User: What surface does this antibody Fv cover on its target, a DUF6894 domain-containing protein?

Target: MTQVFFHCSNDDEILIDRRGTSVCDLSEARDHATRVMHALISAETEEDWRDWVLHVADDLDEEIFAVPFSSVLGPMH

Starting Fv: VH: QVQLQQWGAGLLKPSETLSLTCAVYGGSFVLVSLSWIRQPPGKGLEWIGEIDFSGITNYNPSLKSRVTMSVDTSKNQFSLKVSSVTAADTAVYFCARADQFDIDSDVWGKGTTVTVSS VL: QSVLTQPPSASGTPGQRVSISCSGSSSNIGAFDVWWYQQLPGTAPKLLIFDNNQRPSGVPDRFSGSKSGTSASLAISGLRSEDEADYYCAATDSDSNETVFGTGTKVTVL

Advisor: It covers a largely hydrophobic helix face from H32 to L40, a loop from L15 to R19 that ends in three charged residues, and a patch around the N-terminus. H: and L: mark the antibody's heavy and light chains, target residues have no prefix, and numbering is sequential along each chain.

H:V30, H:L31 and H:F53 lie against the helix, CDR-H3 follows the loop, and L:F32 and L:S94 meet the N-terminal patch. The structures are computed, and every statement about binding rests on a prediction for the interface, not a measurement. Each mutant is compared with the reference, the best design so far.

User: What happens with H:I56W, L:A31T and L:T92S together?

Advisor: The mutant ranks lower than the starting design. In CDR-H2, H:W56 rests against R35, which the isoleucine only grazes, but the hydrogen bond from H:S54 to R35 disappears. L:A31T trades a faint contact with Q3 for one with D59, and L:T92S gives up a faint contact with S22. The cost cannot be assigned to any one mutation.

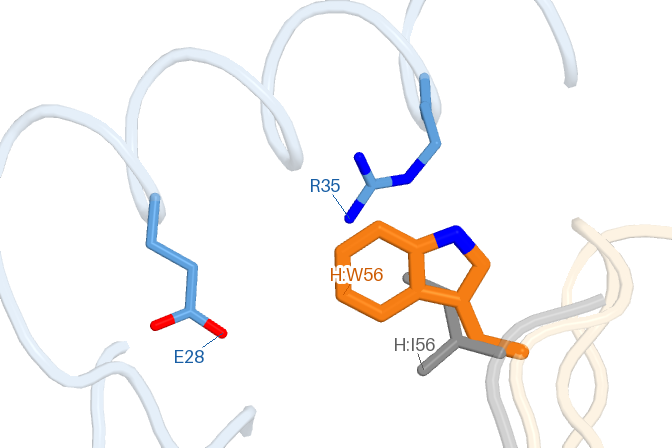
H:I56W beside E28 and R35, with the old side chain gray, the new one orange and target residues blue. Only one of the repeated predictions is pictured each time, with dashes for its possible hydrogen bonds; only those that persist from model to model count as bonds in the text.

User: And H:F101I?

Advisor: Predicted affinity decreases sharply. H:F101 in CDR-H3 lies across L15, I16 and D17, and with isoleucine the antibody cannot be placed reliably on the target. Hydrophobic character alone seems insufficient, perhaps because a branched chain cannot cover the loop as a broad ring does.

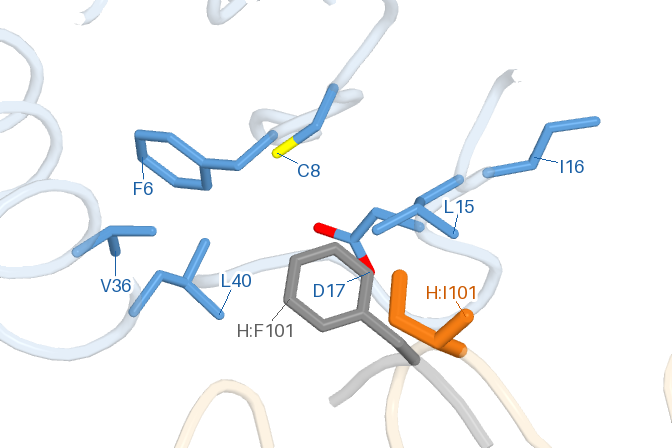
H:F101I with L15, I16, D17 and nearby target residues.

User: What does H:S33Y do?

Advisor: This mutant is predicted to bind more tightly and becomes the reference. The CDR-H1 serine has no lasting contact, whereas tyrosine reaches R19. An aromatic ring is a good partner for arginine's flat guanidinium group, which may outweigh the loss of the hydrogen bonds from H:S54 to R35 and from H:Q100 to D17.

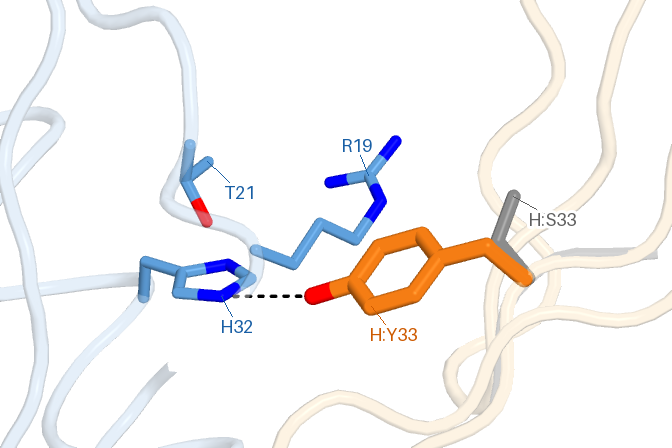
H:S33Y near R19, T21 and H32.

User: How about H:F101D?

Advisor: It ranks far lower and yields no trustworthy bound structure. In the reference, the ring touches L40 as well as L15, I16 and D17. Aspartate would remove that nonpolar cover and bring a negative charge near D17, though the isoleucine result suggests that losing the ring is damaging enough.

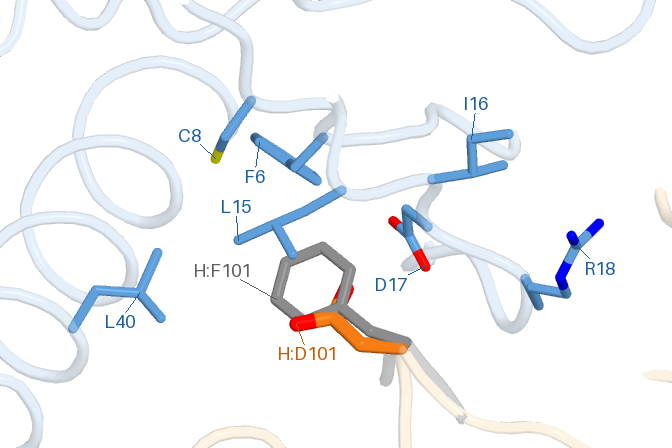
H:F101D laid onto the earlier design's pose, near L15, I16, D17 and L40.

User: What about L:F50Q, in the framework?

Advisor: Predicted affinity decreases. Phenylalanine packs against R18, while glutamine makes a hydrogen bond to its backbone, and H:Q100 regains its bond to D17. These polar contacts apparently do not repay the loss of a ring against the arginine.

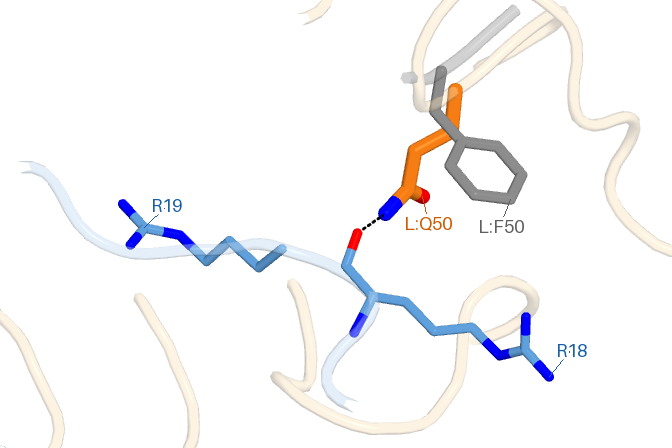
L:F50Q beside R18 and R19.

User: And H:E50R?

Advisor: The mutant is predicted to bind more weakly. In the reference, H:E50 of CDR-H2 forms a salt bridge with R19, and the arginine replacing it finds no stable partner. H:D106 pairs with R19 instead, H:Q100 bonds to D17 and H:F101 reaches V36, but these seem not to make up for reversing the charge.

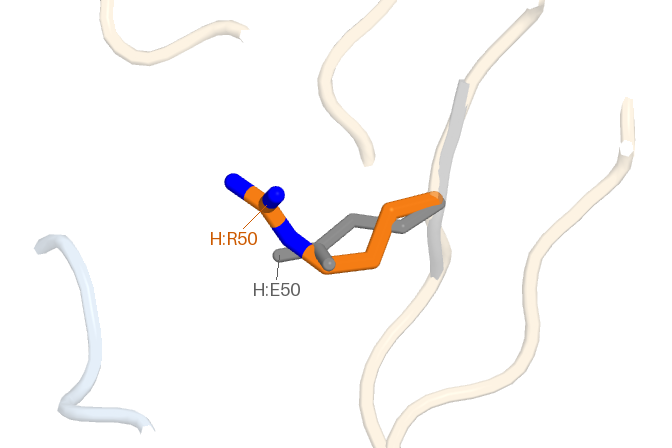
H:E50R with the old binder laid onto the new pose and no target residue close enough to draw.

User: How does H:I103Q fare?

Advisor: It ranks lower. This CDR-H3 isoleucine leans on R18. Glutamine keeps that contact and adds a hydrogen bond to R18, while H:Q100 again bonds to D17. Polar groups must shed water to pair up, so the new bonds may be worth less than the isoleucine's fit.

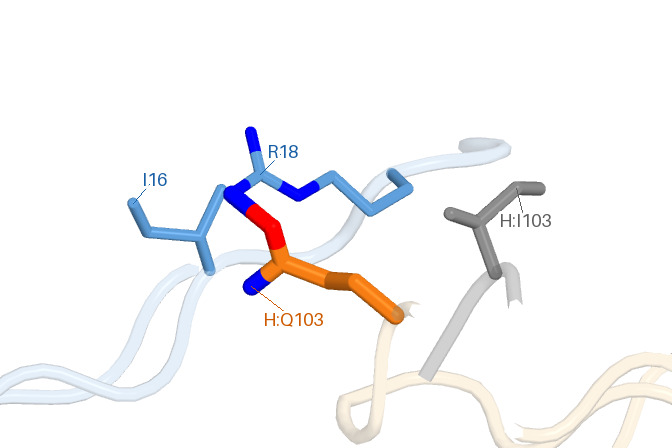
H:I103Q next to I16 and R18.

User: What if H:Y33L, H:F53I and L:S94A are combined?

Advisor: Predicted affinity decreases greatly. The reference has H:Y33 on R19, L:S94 on M1, and H:F53 across H32, R35, V36 and A39. Removing two aromatic rings is a plausible cause, but the mutant has no dependable pose, and the three effects cannot be separated.

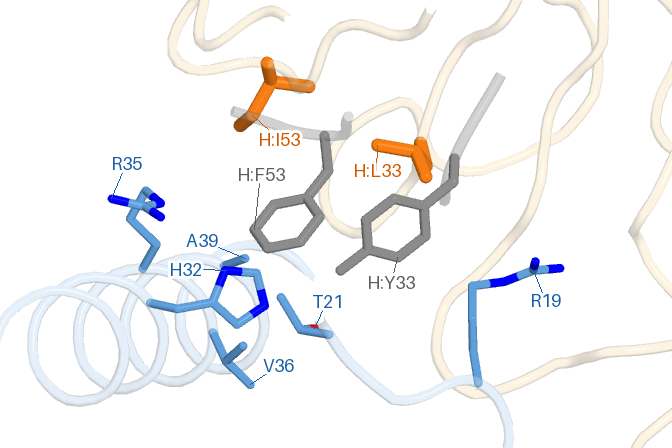
H:F53I and H:Y33L with R19, H32, R35, V36 and A39.

User: What comes of H:L31W?

Advisor: The mutant ranks far lower. H:L31 in CDR-H1 sits against V36, A39 and L40 on the helix. Tryptophan may be too bulky for that space, although the complex is too uncertain to show its contacts.

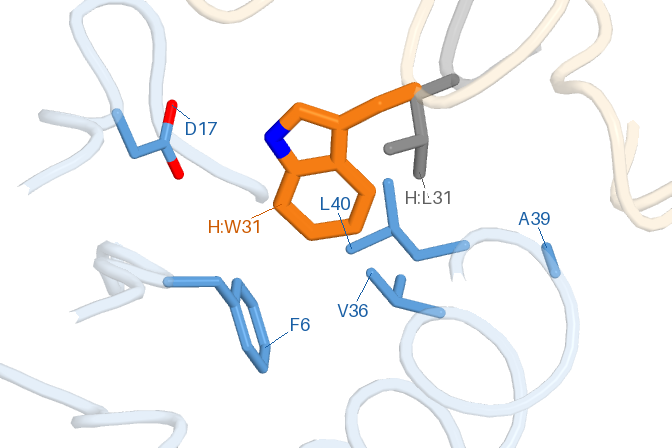
H:L31W among F6, D17, V36, A39 and L40.

User: And H:L31V?

Advisor: Predicted affinity increases greatly, and H:V31 joins H:Y33 in the reference. Valine keeps V36 and L40 and lets go of A39, while H:V30 gains L40 and H:F101 gains V36. A smaller side chain may let its neighbours settle closer to the helix, which would also fit the tryptophan result.

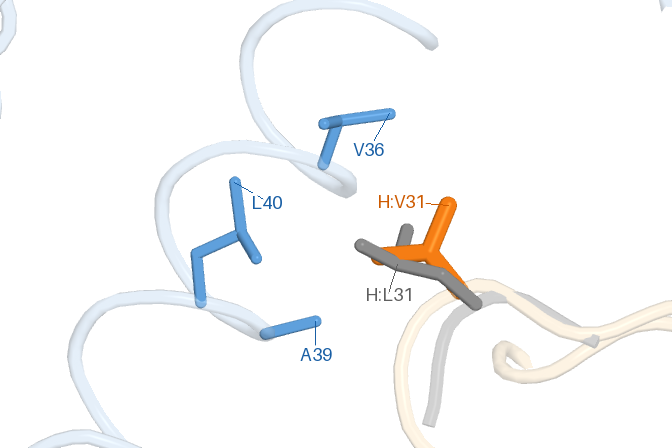
H:L31V against V36, A39 and L40.

User: What is the effect of H:Q100L?

Advisor: This mutant is predicted to bind far more weakly. Like glutamine, leucine touches D17 and keeps the main-chain hydrogen bond with R18. Elsewhere, H:F101 loses V36 and H:Y33 gains a hydrogen bond to T21. Such modest shifts do not explain so large a drop.

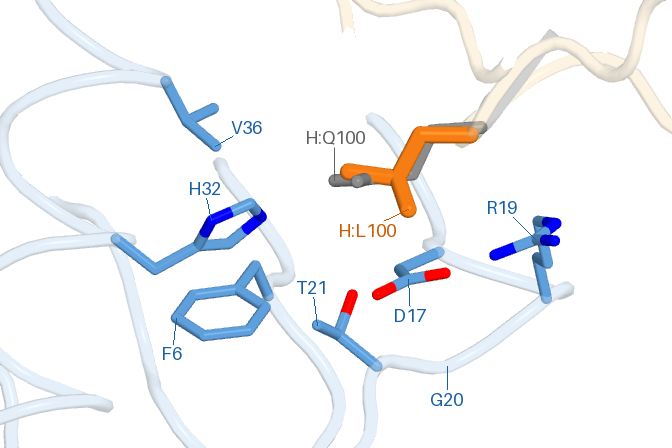
H:Q100L with F6, D17, R19, T21 and V36.

User: How about H:Q100M with H:D106N and L:E98M?

Advisor: The mutant ranks higher, and all three mutations pass into the reference. H:M100 retains the D17 contact and the backbone bond with R18, and also reaches F6 and V36, although H:F101 loses V36. The other two positions have no persistent target contact before or after. Flexible, unbranched methionine may enter a hydrophobic recess that leucine fits poorly, but no mutant isolates its contribution.

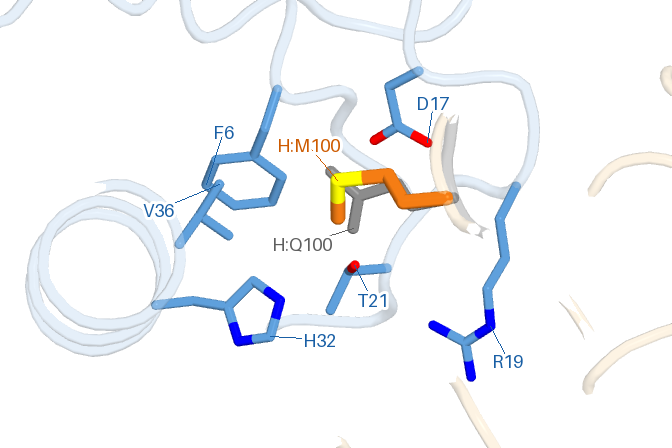
H:Q100M with F6, D17, R19 and V36.

User: What do H:V30T, H:M100L and L:D33H do together?

Advisor: Predicted affinity decreases steeply. H:V30 touches A39, L40 and A43, whereas the more polar threonine keeps only A43. H:L100 holds D17, V36 and the backbone bond, but exchanges F6 for R19. In CDR-L1, L:H33 preserves a backbone hydrogen bond to Q3 and adds contact with F5. The lost hydrophobic contacts are plausible causes, and leucine at H:100 is also unfavorable when introduced alone.

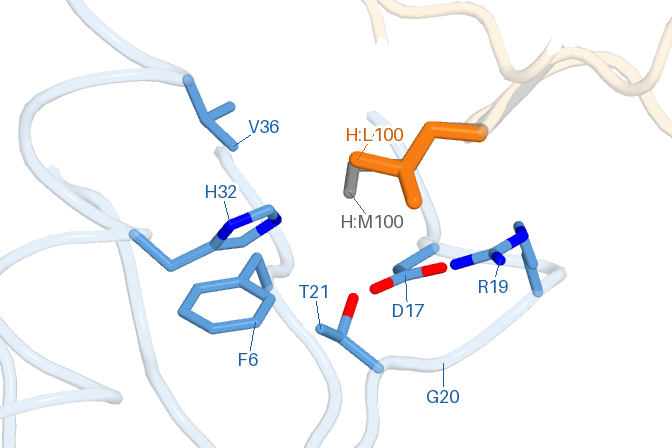
H:M100L near F6, D17, R19 and V36.

User: And H:I103L?

Advisor: It is predicted to bind more weakly. Both isomers rest on R18, but with leucine present, L:F50 no longer does. The position of the branch may determine whether both antibody residues can fit around that arginine.

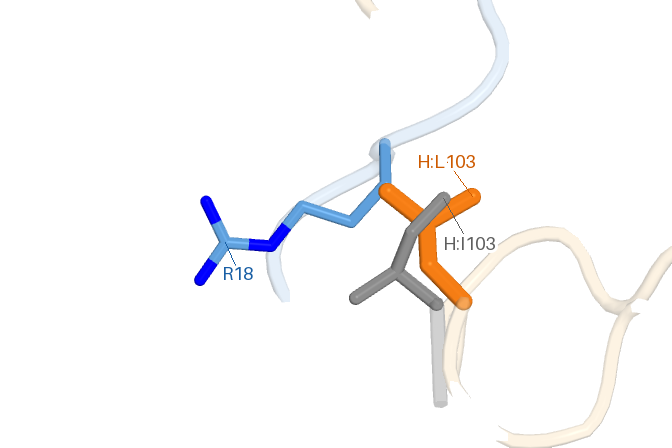
H:I103L beside R18.

User: What about H:V30W, H:F53Q and L:D33Y?

Advisor: The combination ranks far lower. H:W30 keeps A43 but loses A39 and L40, and H:Q53 merely brushes A39 where phenylalanine spans the helix face. L:Y33 keeps the bond to Q3 and adds packing with F5 and D59 plus a hydrogen bond to the D59 backbone, while H:Y33 gains contact with H32. The weakened hold on the helix probably outweighs these additions.

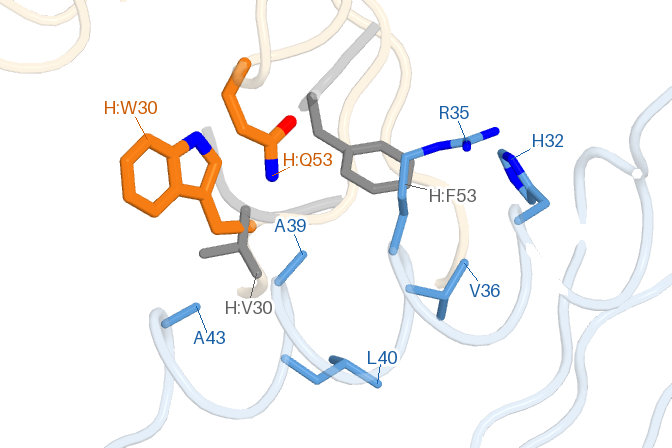
H:V30W and H:F53Q with H32, R35, V36, A39, L40 and A43.

User: How do H:M100E, L:F32L and L:N97I fare?

Advisor: Predicted affinity decreases. H:E100 keeps the backbone bond with R18 but loses F6 and V36 and puts a negative charge beside D17, although H:F101 regains V36. L:L32 still meets T2, Q3 and S22, but both light-chain positions lose M1. Charge repulsion and reduced packing could each contribute.

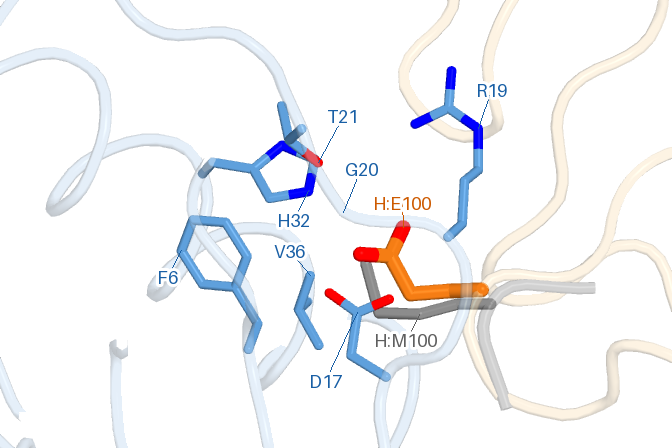
H:M100E near F6, D17, R19 and V36.

User: What does L:D33N change?

Advisor: The mutant ranks about the same, so the reference keeps aspartate. The backbone hydrogen bond to Q3 persists, and asparagine adds another bond to the same residue with no evident benefit. A main-chain contact need not depend on the side chain, which fits its survival with histidine and tyrosine too.

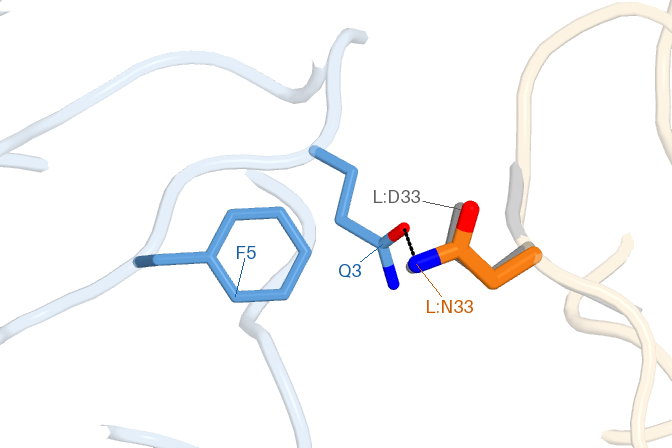
L:D33N beside Q3 and F5.

User: And H:F53I with H:S54R and L:S94R?

Advisor: This mutant is predicted to bind much more weakly, and no credible binding geometry emerges. In the reference, H:F53 covers the helix, H:S54 skims R35 and L:S94 touches M1. Losing the ring and placing a positive charge near R35 may both hurt, but neither is tested alone.

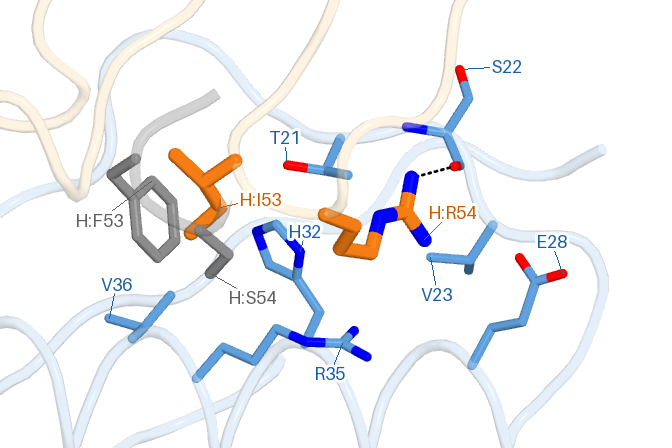
H:F53I and H:S54R with E28, H32, R35 and V36.

User: Which design ranks highest overall?

Advisor: The one carrying H:L31V, H:S33Y, H:Q100M, H:D106N and L:E98M. It ranks far higher than the start, and its interface is predicted with confidence.

Its sequence is: VH: QVQLQQWGAGLLKPSETLSLTCAVYGGSFVVVYLSWIRQPPGKGLEWIGEIDFSGITNYNPSLKSRVTMSVDTSKNQFSLKVSSVTAADTAVYFCARADMFDIDSNVWGKGTTVTVSS VL: QSVLTQPPSASGTPGQRVSISCSGSSSNIGAFDVWWYQQLPGTAPKLLIFDNNQRPSGVPDRFSGSKSGTSASLAISGLRSEDEADYYCAATDSDSNMTVFGTGTKVTVL

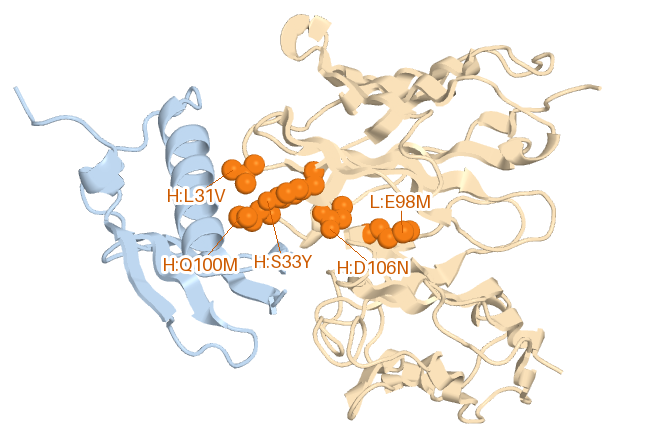
The whole final complex, with the target pale blue, the binder pale orange and side chains that differ from the start as orange spheres.

User: So what does this target want from a binder?

Advisor: On the helix, the predictions favor compact hydrophobic residues at H:30 and H:31, with valine well ahead of leucine or tryptophan at H:31, and a phenylalanine at H:53. The case for H:V30 and H:F53 is less direct, since they change only alongside other mutations.

Along the loop, they favor H:F101 over L15, I16 and D17, and probably a flexible methionine at H:100, which reaches F6 and V36 while its backbone pairs with R18. The loop's arginines appear to want packing partners: H:I103 and L:F50 for R18, and H:Y33 and L:W35 for R19, with H:E50 supplying the opposite charge. At the N-terminus, the top design keeps L:F32, L:S94 and L:N97 against M1, while L:33 accepts either aspartate or asparagine.

The predictions disfavor removing the interface's aromatic rings, crowding H:31, putting leucine at H:100 or H:103, placing acidic side chains near D17, and reversing the charge at H:50. Around R18, they prefer a well-fitting nonpolar side chain to a polar one that offers an extra hydrogen bond.